Target, a phytocyanin domain-containing protein from the fungal order Hypocreales (possibly a single domain of it): MLFTSLVAATLLSAAQAIDVQVVYVGWNPANNATGSQFWPSSLKAEPGSMVQFQFWTGNHTVTQSSFDKPCTPLEATPGAGNSSAPTPGINSGYQPVDESMPDGELPTYTVWVNDTKPLWFYCAQGTHCQGGMAMVINAE

Starting binder, a nanobody: QVQLQESGGGLVQAGGSLRLSCAASGSISSIAAMGWYRQAPGKQREFVAISVRSVKKYAGSVKGRFTISRDNAKNTVYLQMNSLEPEDTAVYYCNVVYDDDNYWGQGTQVTVSA

This is the structural model for those sequences.
Amino acid sequence: MLFTSLVAATLLSAAQAIDVQVVYVGWNPANNATGSQFWPSSLKAEPGSMVQFQFWTGNHTVTQSSFDKPCTPLEATPGAGNSSAPTPGINSGYQPVDESMPDGELPTYTVWVNDTKPLWFYCAQGTHCQGGMAMVINAE
Amino acid sequence: QVQLQESGGGLVQAGGSLRLSCAASGSISSIAAMGWYRQAPGKQREFVAISVRSVKKYAGSVKGRFTISRDNAKNTVYLQMNSLEPEDTAVYYCNVVYDDDNYWGQGTQVTVSA
């Protein structure tokens, strides 16, 4: 009856609440550059975690693509059974930011990471993707 | 190598106020993003507020009631929470993004009773 602390140490494996990683959309806080970009443009995320896209400037989307078709929305996957609807790819829709209110509300869009497969995203606004506005979670 | 220590949580009645603090170890610059997230029982961790450089942003549910501030000389970020509601009950986590790394504190409990 004199074990005083070893069990408590294992219980402190505060193995955590779901991890959240942030991607800045339309702004790179590391160098204070605004523009059509995701920062970071590549990250690794564990299954069961989240990636939160934060919309800082402009009007952008988080739109899923395939690797092979980088500026094209991911095709919906067919549903199972007769009445099942297709499953569309991830798409935040357009998220315009009211830049006249710099200390205001921050629009966000959260993507759940369910496995280790790569997820490719781009901004569908105008020519932003063609200019390089894309990012990847779990690149090979 | 950043370690974060939250403080200031507790039990408060609805309509009350609390001020959370988060001290970061080591030297970080004003370009670090420092912020707050919260996780209520049975829910996912959600964004509350962020301060980076001279810019502050809030979740819509707290805008106007919560104020983020920072003291770069002390490597400390604060969250002033006013007009607290029972739905604000959560564990509040400090977050720092610095040098492409993402750091979290251990959390501080905020409980708002009706």

Residues are numbered sequentially along each chain, without an antibody scheme. The site combined a strand surface on the target, including V20, V22, Y24, Q52 and Q54, with loops bearing W27 to N32, W39, W56 and M101 to L106. The starting binder's CDR2 lay against target W27, W56 and the M101 to L106 loop, its CDR3 reached target V20 and W39, and its framework covered part of the strands.

Every structure and effect reported here was computed from a model of the complex, and none was measured. Each mutation was made in the baseline, the best design up to that point.

## Mutant 1: Y58I

In this binder, Y58I was predicted to reduce binding. Y58, in CDR2, had formed backbone-to-backbone hydrogen bonds with target G104 and L106, whereas the mutant could not be placed reliably on the target. Isoleucine branches close to the backbone and may have disturbed that pairing, though this could not be checked without a dependable structure.

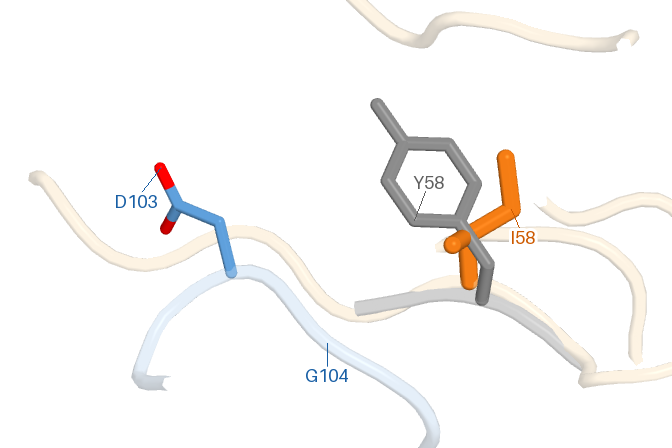
Y58I laid onto the baseline pose near target D103 and G104, with the old side chain gray, the new one orange and target residues blue. In every panel, a dashed line is a polar contact in that particular model; only those that persist from model to model count as bonds in the text.

## Mutant 2: K57R

The K57R change seemed to help predicted binding. The CDR2 lysine had rested on target W56, P102 and L106 and hydrogen-bonded to the backbone of M101 and P102. Arginine lay against target W56, G104 and L106, where its flat guanidinium group may have fitted better while still offering hydrogen-bond donors. Binder A32 and V52 also reached target P29, and V55 reached W27, although binder N102 lost a hydrogen bond. K57R entered the baseline.

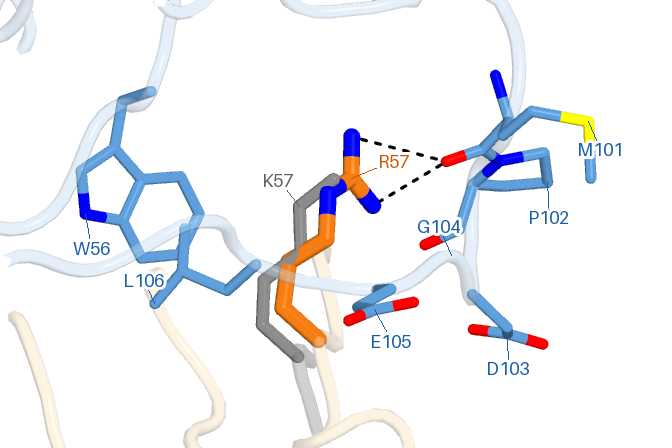
K57R with target W56 and the M101 to L106 loop.

## Mutant 3: V52L

V52L was likely, in the model, to be detrimental to binding. Both residues at this CDR2 position touched target W27, P29 and W56, so the extra carbon found no new partner. Binder A32 lost target P29, and binder R53 lost its hydrogen bond to the target A30 backbone, suggesting that leucine nudged its neighbors away.

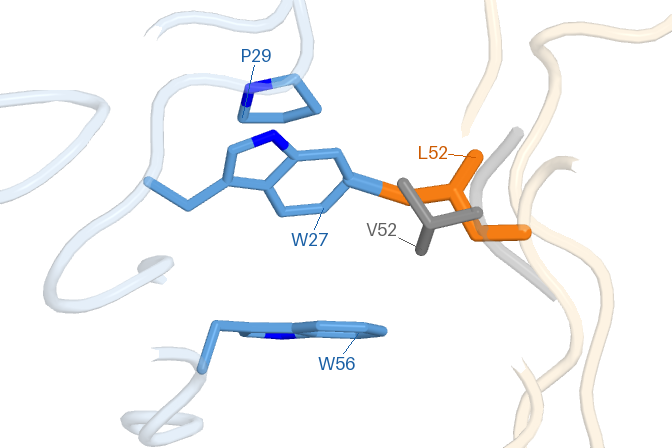
V52L with target W27, P29 and W56.

## Mutant 4: D100T

Where D100T was made, predicted affinity was roughly preserved. Threonine sat against target W39 as the CDR3 aspartate had, so the negative charge appeared dispensable. Binder N102 regained a hydrogen bond to the target V20 backbone, while binder A32 and V97 lost packing. The baseline kept D100.

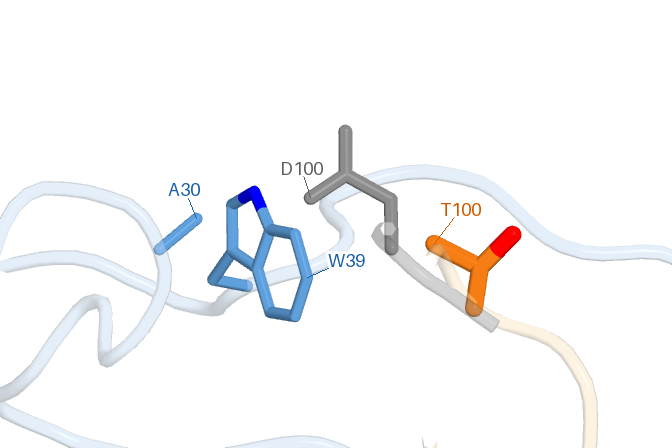
D100T with target A30 and W39.

## Mutant 5: R53S

The R53S mutant looked like a step backward in the prediction. From CDR2, arginine had hydrogen-bonded to the backbone of target P29 and A30 and leaned on N32. Serine, presumably too short to reach that loop, made no lasting contact. Binder V52 and V55 also lost their hold on target P29 and W27, respectively.

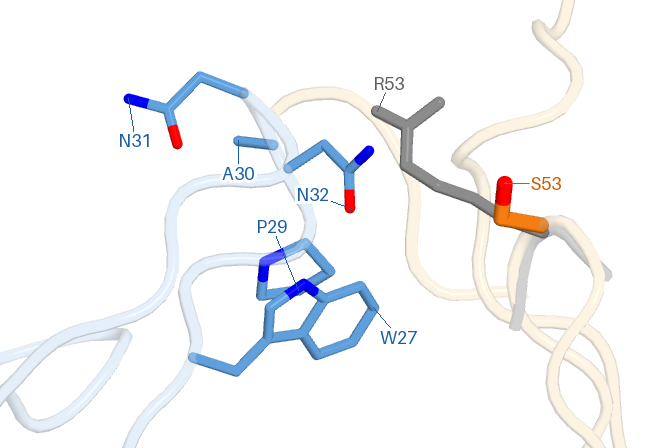
R53S with target W27 and P29 to N32.

## Mutant 6: N102W

N102W sharply reduced the computed binding. In this baseline the CDR3 asparagine only grazed target V22, whereas tryptophan pressed against V22 and Y24. The added contact did not explain the loss, but the rigid ring may have shifted the binder, since distant framework K63 came off target G104.

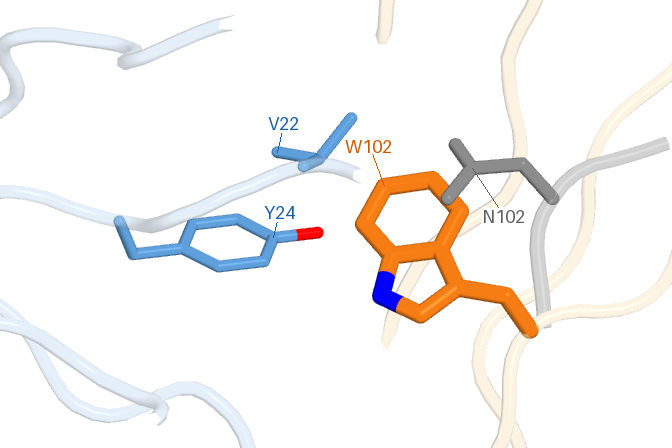
N102W with target V22 and Y24.

## Mutant 7: R57F

The R57F change seemed to hurt badly in the model. Arginine had fitted against target W56, G104 and L106, and with phenylalanine no reliable binding arrangement emerged. A ring might seem suited to tryptophan and leucine neighbors, but it cannot donate hydrogen bonds to the adjacent loop backbone, which may have mattered more.

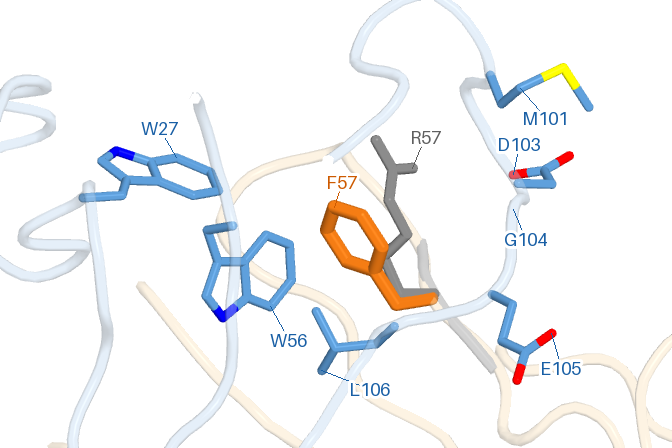
R57F laid onto the baseline pose near target W56, M101 and D103 to L106.

## Mutant 8: K56N

K56N was predicted to be beneficial relative to the baseline. The CDR2 lysine had rested on target D103, while asparagine only brushed D103 and G104. Binder R53 gained packing against target W27. The local contacts offered little explanation, though a small polar residue may have let CDR2 settle more comfortably. K56N was carried forward.

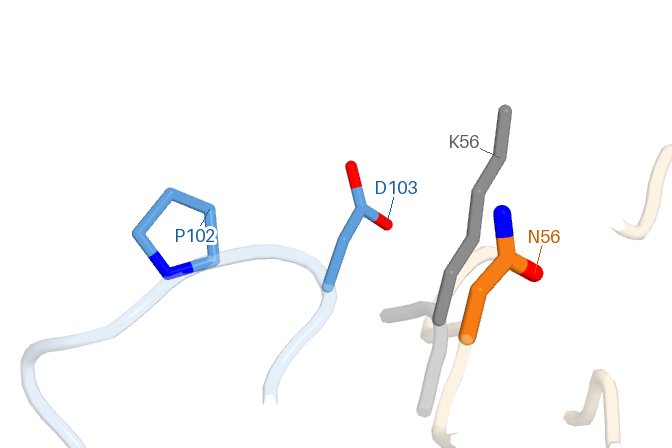
K56N with target P102 and D103.

## Mutant 9: R57I

With R57I, modelled affinity fell steeply. Arginine's contacts with target W56, G104 and L106 gave way to a complex too uncertain to interpret. Both aromatic and aliphatic replacements had now fared poorly, suggesting that this position needed length and a charged, hydrogen-bonding tip.

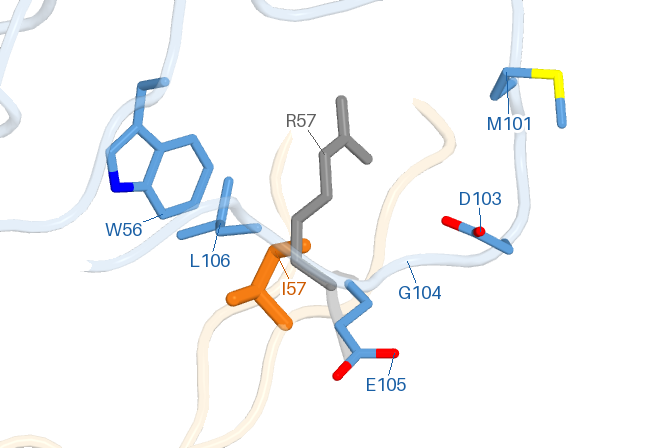
R57I with target W56, M101 and D103 to L106.

## Mutant 10: N56L

The N56L mutant looked like a setback for predicted binding. Leucine made firmer contact with target D103 than asparagine, which had only skimmed D103 and G104. A nonpolar side chain is a poor partner for a carboxylate, however, and like the earlier lysine it may have crowded the loop.

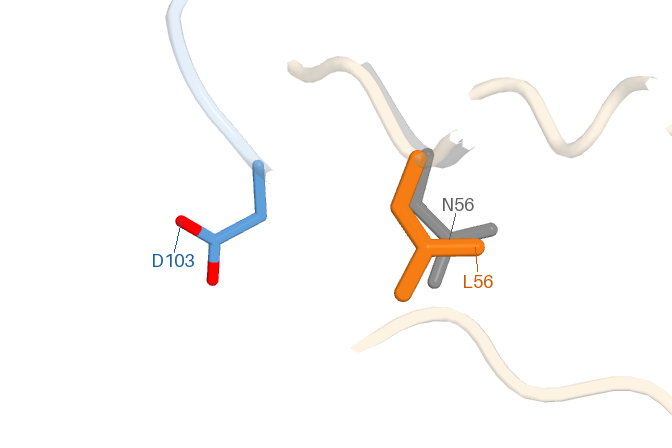
N56L with target D103.

## Mutant 11: N102Q

In this binder, N102Q boosted predicted binding. Asparagine had been hydrogen-bonding to the target V20 backbone. Glutamine, one methylene longer, bonded to the V22 backbone instead and also lay against target W39, so its reach probably let it serve both. Binder Y37, Q44 and I50 gained packing on target V22, M50 and Y24, respectively, although Y37 lost its hydrogen bond to target Q52. N102Q joined the baseline.

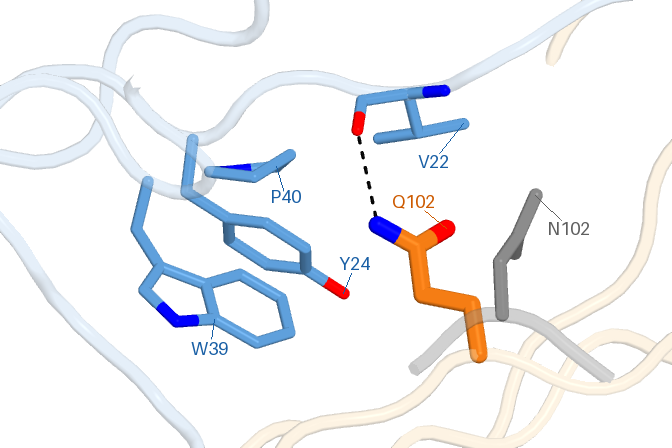
N102Q with target V22, Y24, W39 and P40, the old binder laid onto the new pose.

## Mutant 12: Q102Y

The Q102Y change appeared to hurt computed binding. Tyrosine kept the hydrogen bond to the target V22 backbone and packed against that residue, but gave up glutamine's contact with target W39. Binder D100 also lost a hydrogen bond to W39, and binder Y37 traded target V22 for Q52. As with tryptophan, a ring seemed to fit less well than a slim amide.

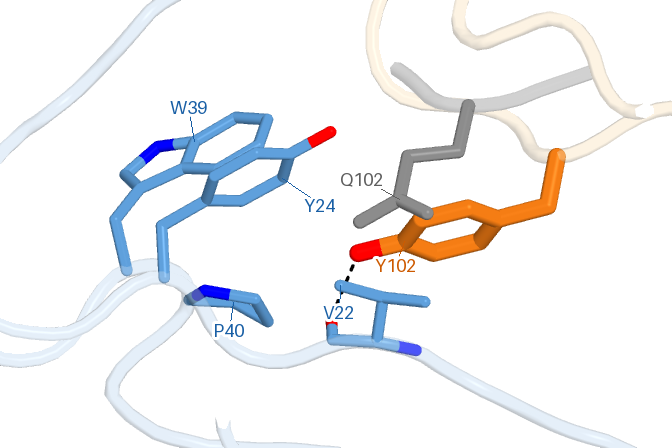
Q102Y with target V22, Y24, W39 and P40.

## Mutant 13: D101T

D101T was expected to be about neutral for binding. This CDR3 aspartate had been at the fringe of target W39, and threonine had no persistent partner, consistent with a peripheral position. Neighboring binder D100 lost its hydrogen bond to W39 at little apparent cost. The baseline was unchanged.

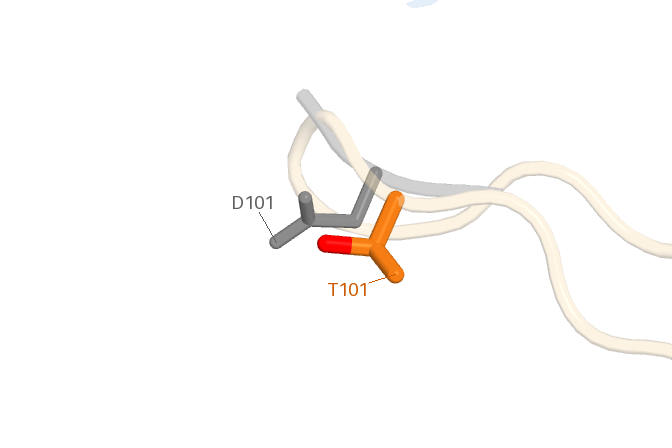
D101T, with no target residue close enough to be drawn.

## Mutant 14: I50N

Where I50N was made, predicted affinity climbed. The CDR2 isoleucine had packed against target Y24 and W56. Asparagine kept the W56 contact and hydrogen-bonded to target Y24 and Q54, probably satisfying polar groups that isoleucine could not. Binder K63 gained contact with target G104, while binder N56 lost a hydrogen bond to target D103. I50N was retained.

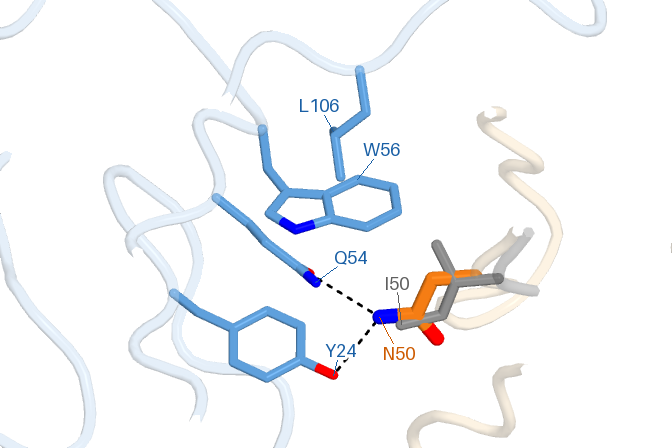
I50N with target Y24, Q54, W56 and L106.

## Mutant 15: Y58K

The Y58K mutant looked like a wash in the model. Lysine preserved tyrosine's contact with target D103 and its backbone pairing with G104 and L106, and added a salt bridge to D103. Neither that bridge nor new packing by binder F47 and V52 brought a net gain. The pairing seemed to matter more than the ring, and Y58 stayed.

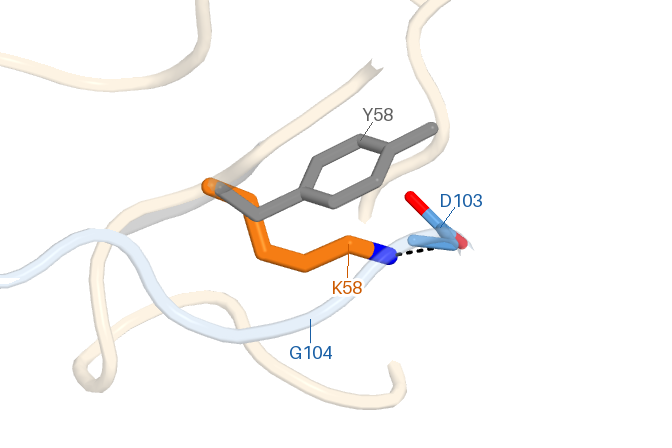
Y58K with target D103 and G104.

## Mutant 16: A33V

A33V greatly reduced predicted binding. The CDR1 alanine had sat just within reach of target Y24 and P29, and valine pressed on target W27 instead. Binder N50 lost its hydrogen bond to target Y24, while binder A32 and R53 came off target P29 and W27, respectively. The added methyl groups probably wedged the surfaces apart.

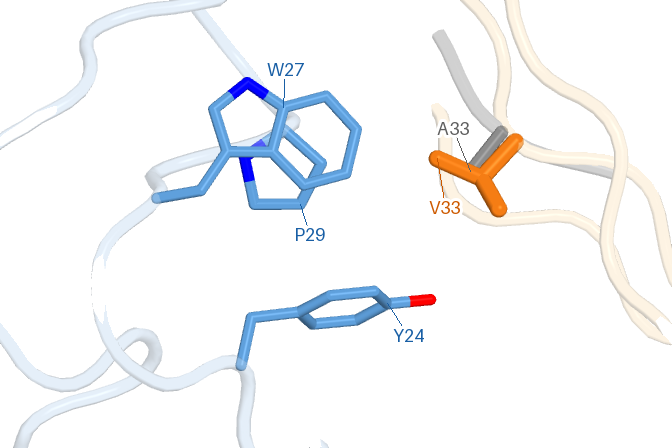
A33V with target Y24, W27 and P29.

## Mutant 17: N50T

The N50T change seemed to weaken modelled binding. Threonine still touched target W56 but made neither of asparagine's hydrogen bonds to Y24 and Q54. Binder D100 and Q102 also lost target W39, amid smaller rearrangements elsewhere. Polarity alone appeared insufficient, perhaps because a short hydroxyl side chain could not span both partners.

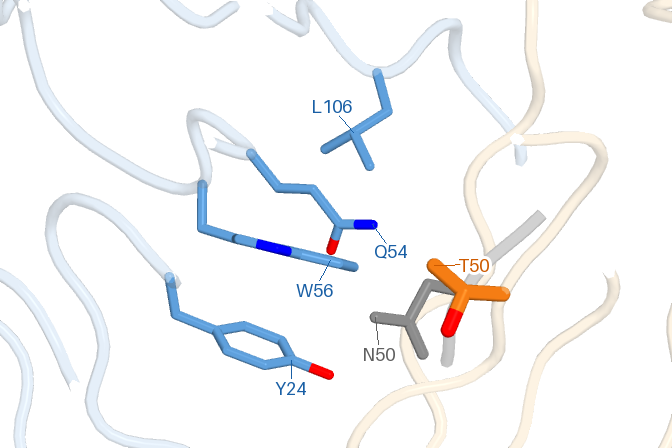
N50T with target Y24, Q54, W56 and L106.

## Mutant 18: D100Y

D100Y was predicted to be essentially neutral against the baseline. Aspartate had hydrogen-bonded to target W39, whereas tyrosine lay against target A30 and N31. One interaction apparently compensated for the other, and D100 was kept.

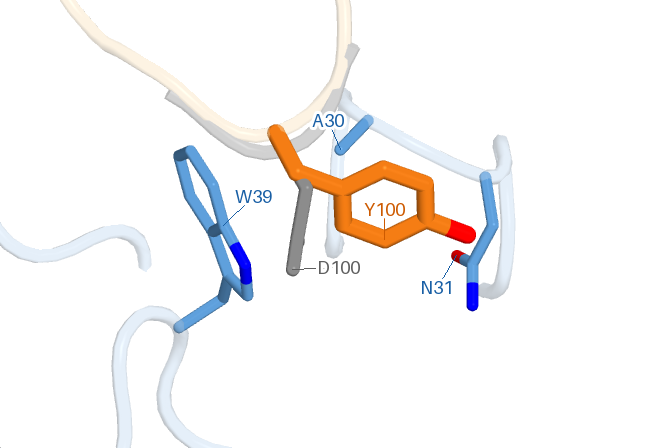
D100Y with target A30, N31 and W39.

## The final design and the target's preferences

The best design was mutant 14, carrying I50N, K56N, K57R and N102Q. It was predicted to bind far better than the start, with a confidently modelled interface.

Final sequence: QVQLQESGGGLVQAGGSLRLSCAASGSISSIAAMGWYRQAPGKQREFVANSVRSVNRYAGSVKGRFTISRDNAKNTVYLQMNSLEPEDTAVYYCNVVYDDDQYWGQGTQVTVSA

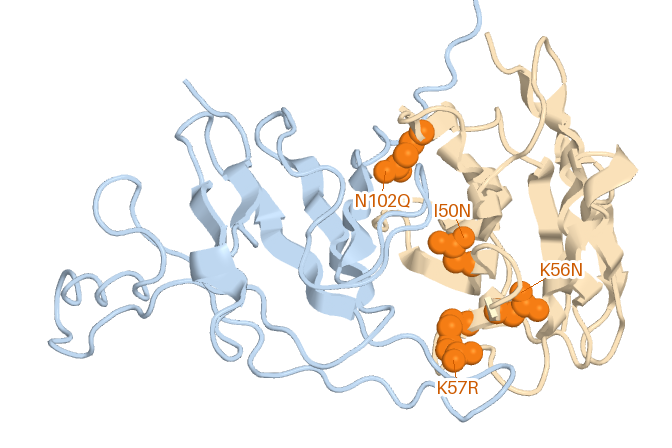
The whole final complex, with the target pale blue, the binder pale orange and side chains that differ from the start as orange spheres.

The predictions favored an interface centered on the binder's CDR2, with polar side chains of the right reach around the target's aromatic residues. Position 57 preferred arginine against target W56 and the M101 to L106 loop, and R53 held the loop around target P29. Amides did best at binder 50, bridging target Y24 and Q54, and at binder 102, linking the target V22 backbone to W39. Binder 58 accepted tyrosine or lysine, both of which paired with the backbone of target G104 and L106. Compact residues suited the remaining close positions: A33, V52 and N56. Binder 100 and 101 tolerated the changes tried but gained nothing from them.

The predictions argued most strongly against hydrophobic residues at binder 57, tryptophan at 102 and valine at 33. They also disfavored tyrosine at 102, leucine at 52 or 56, isoleucine at 58, threonine at 50 and serine at 53. On this target, added hydrophobic bulk never improved modelled binding, and every gain came from a polar side chain.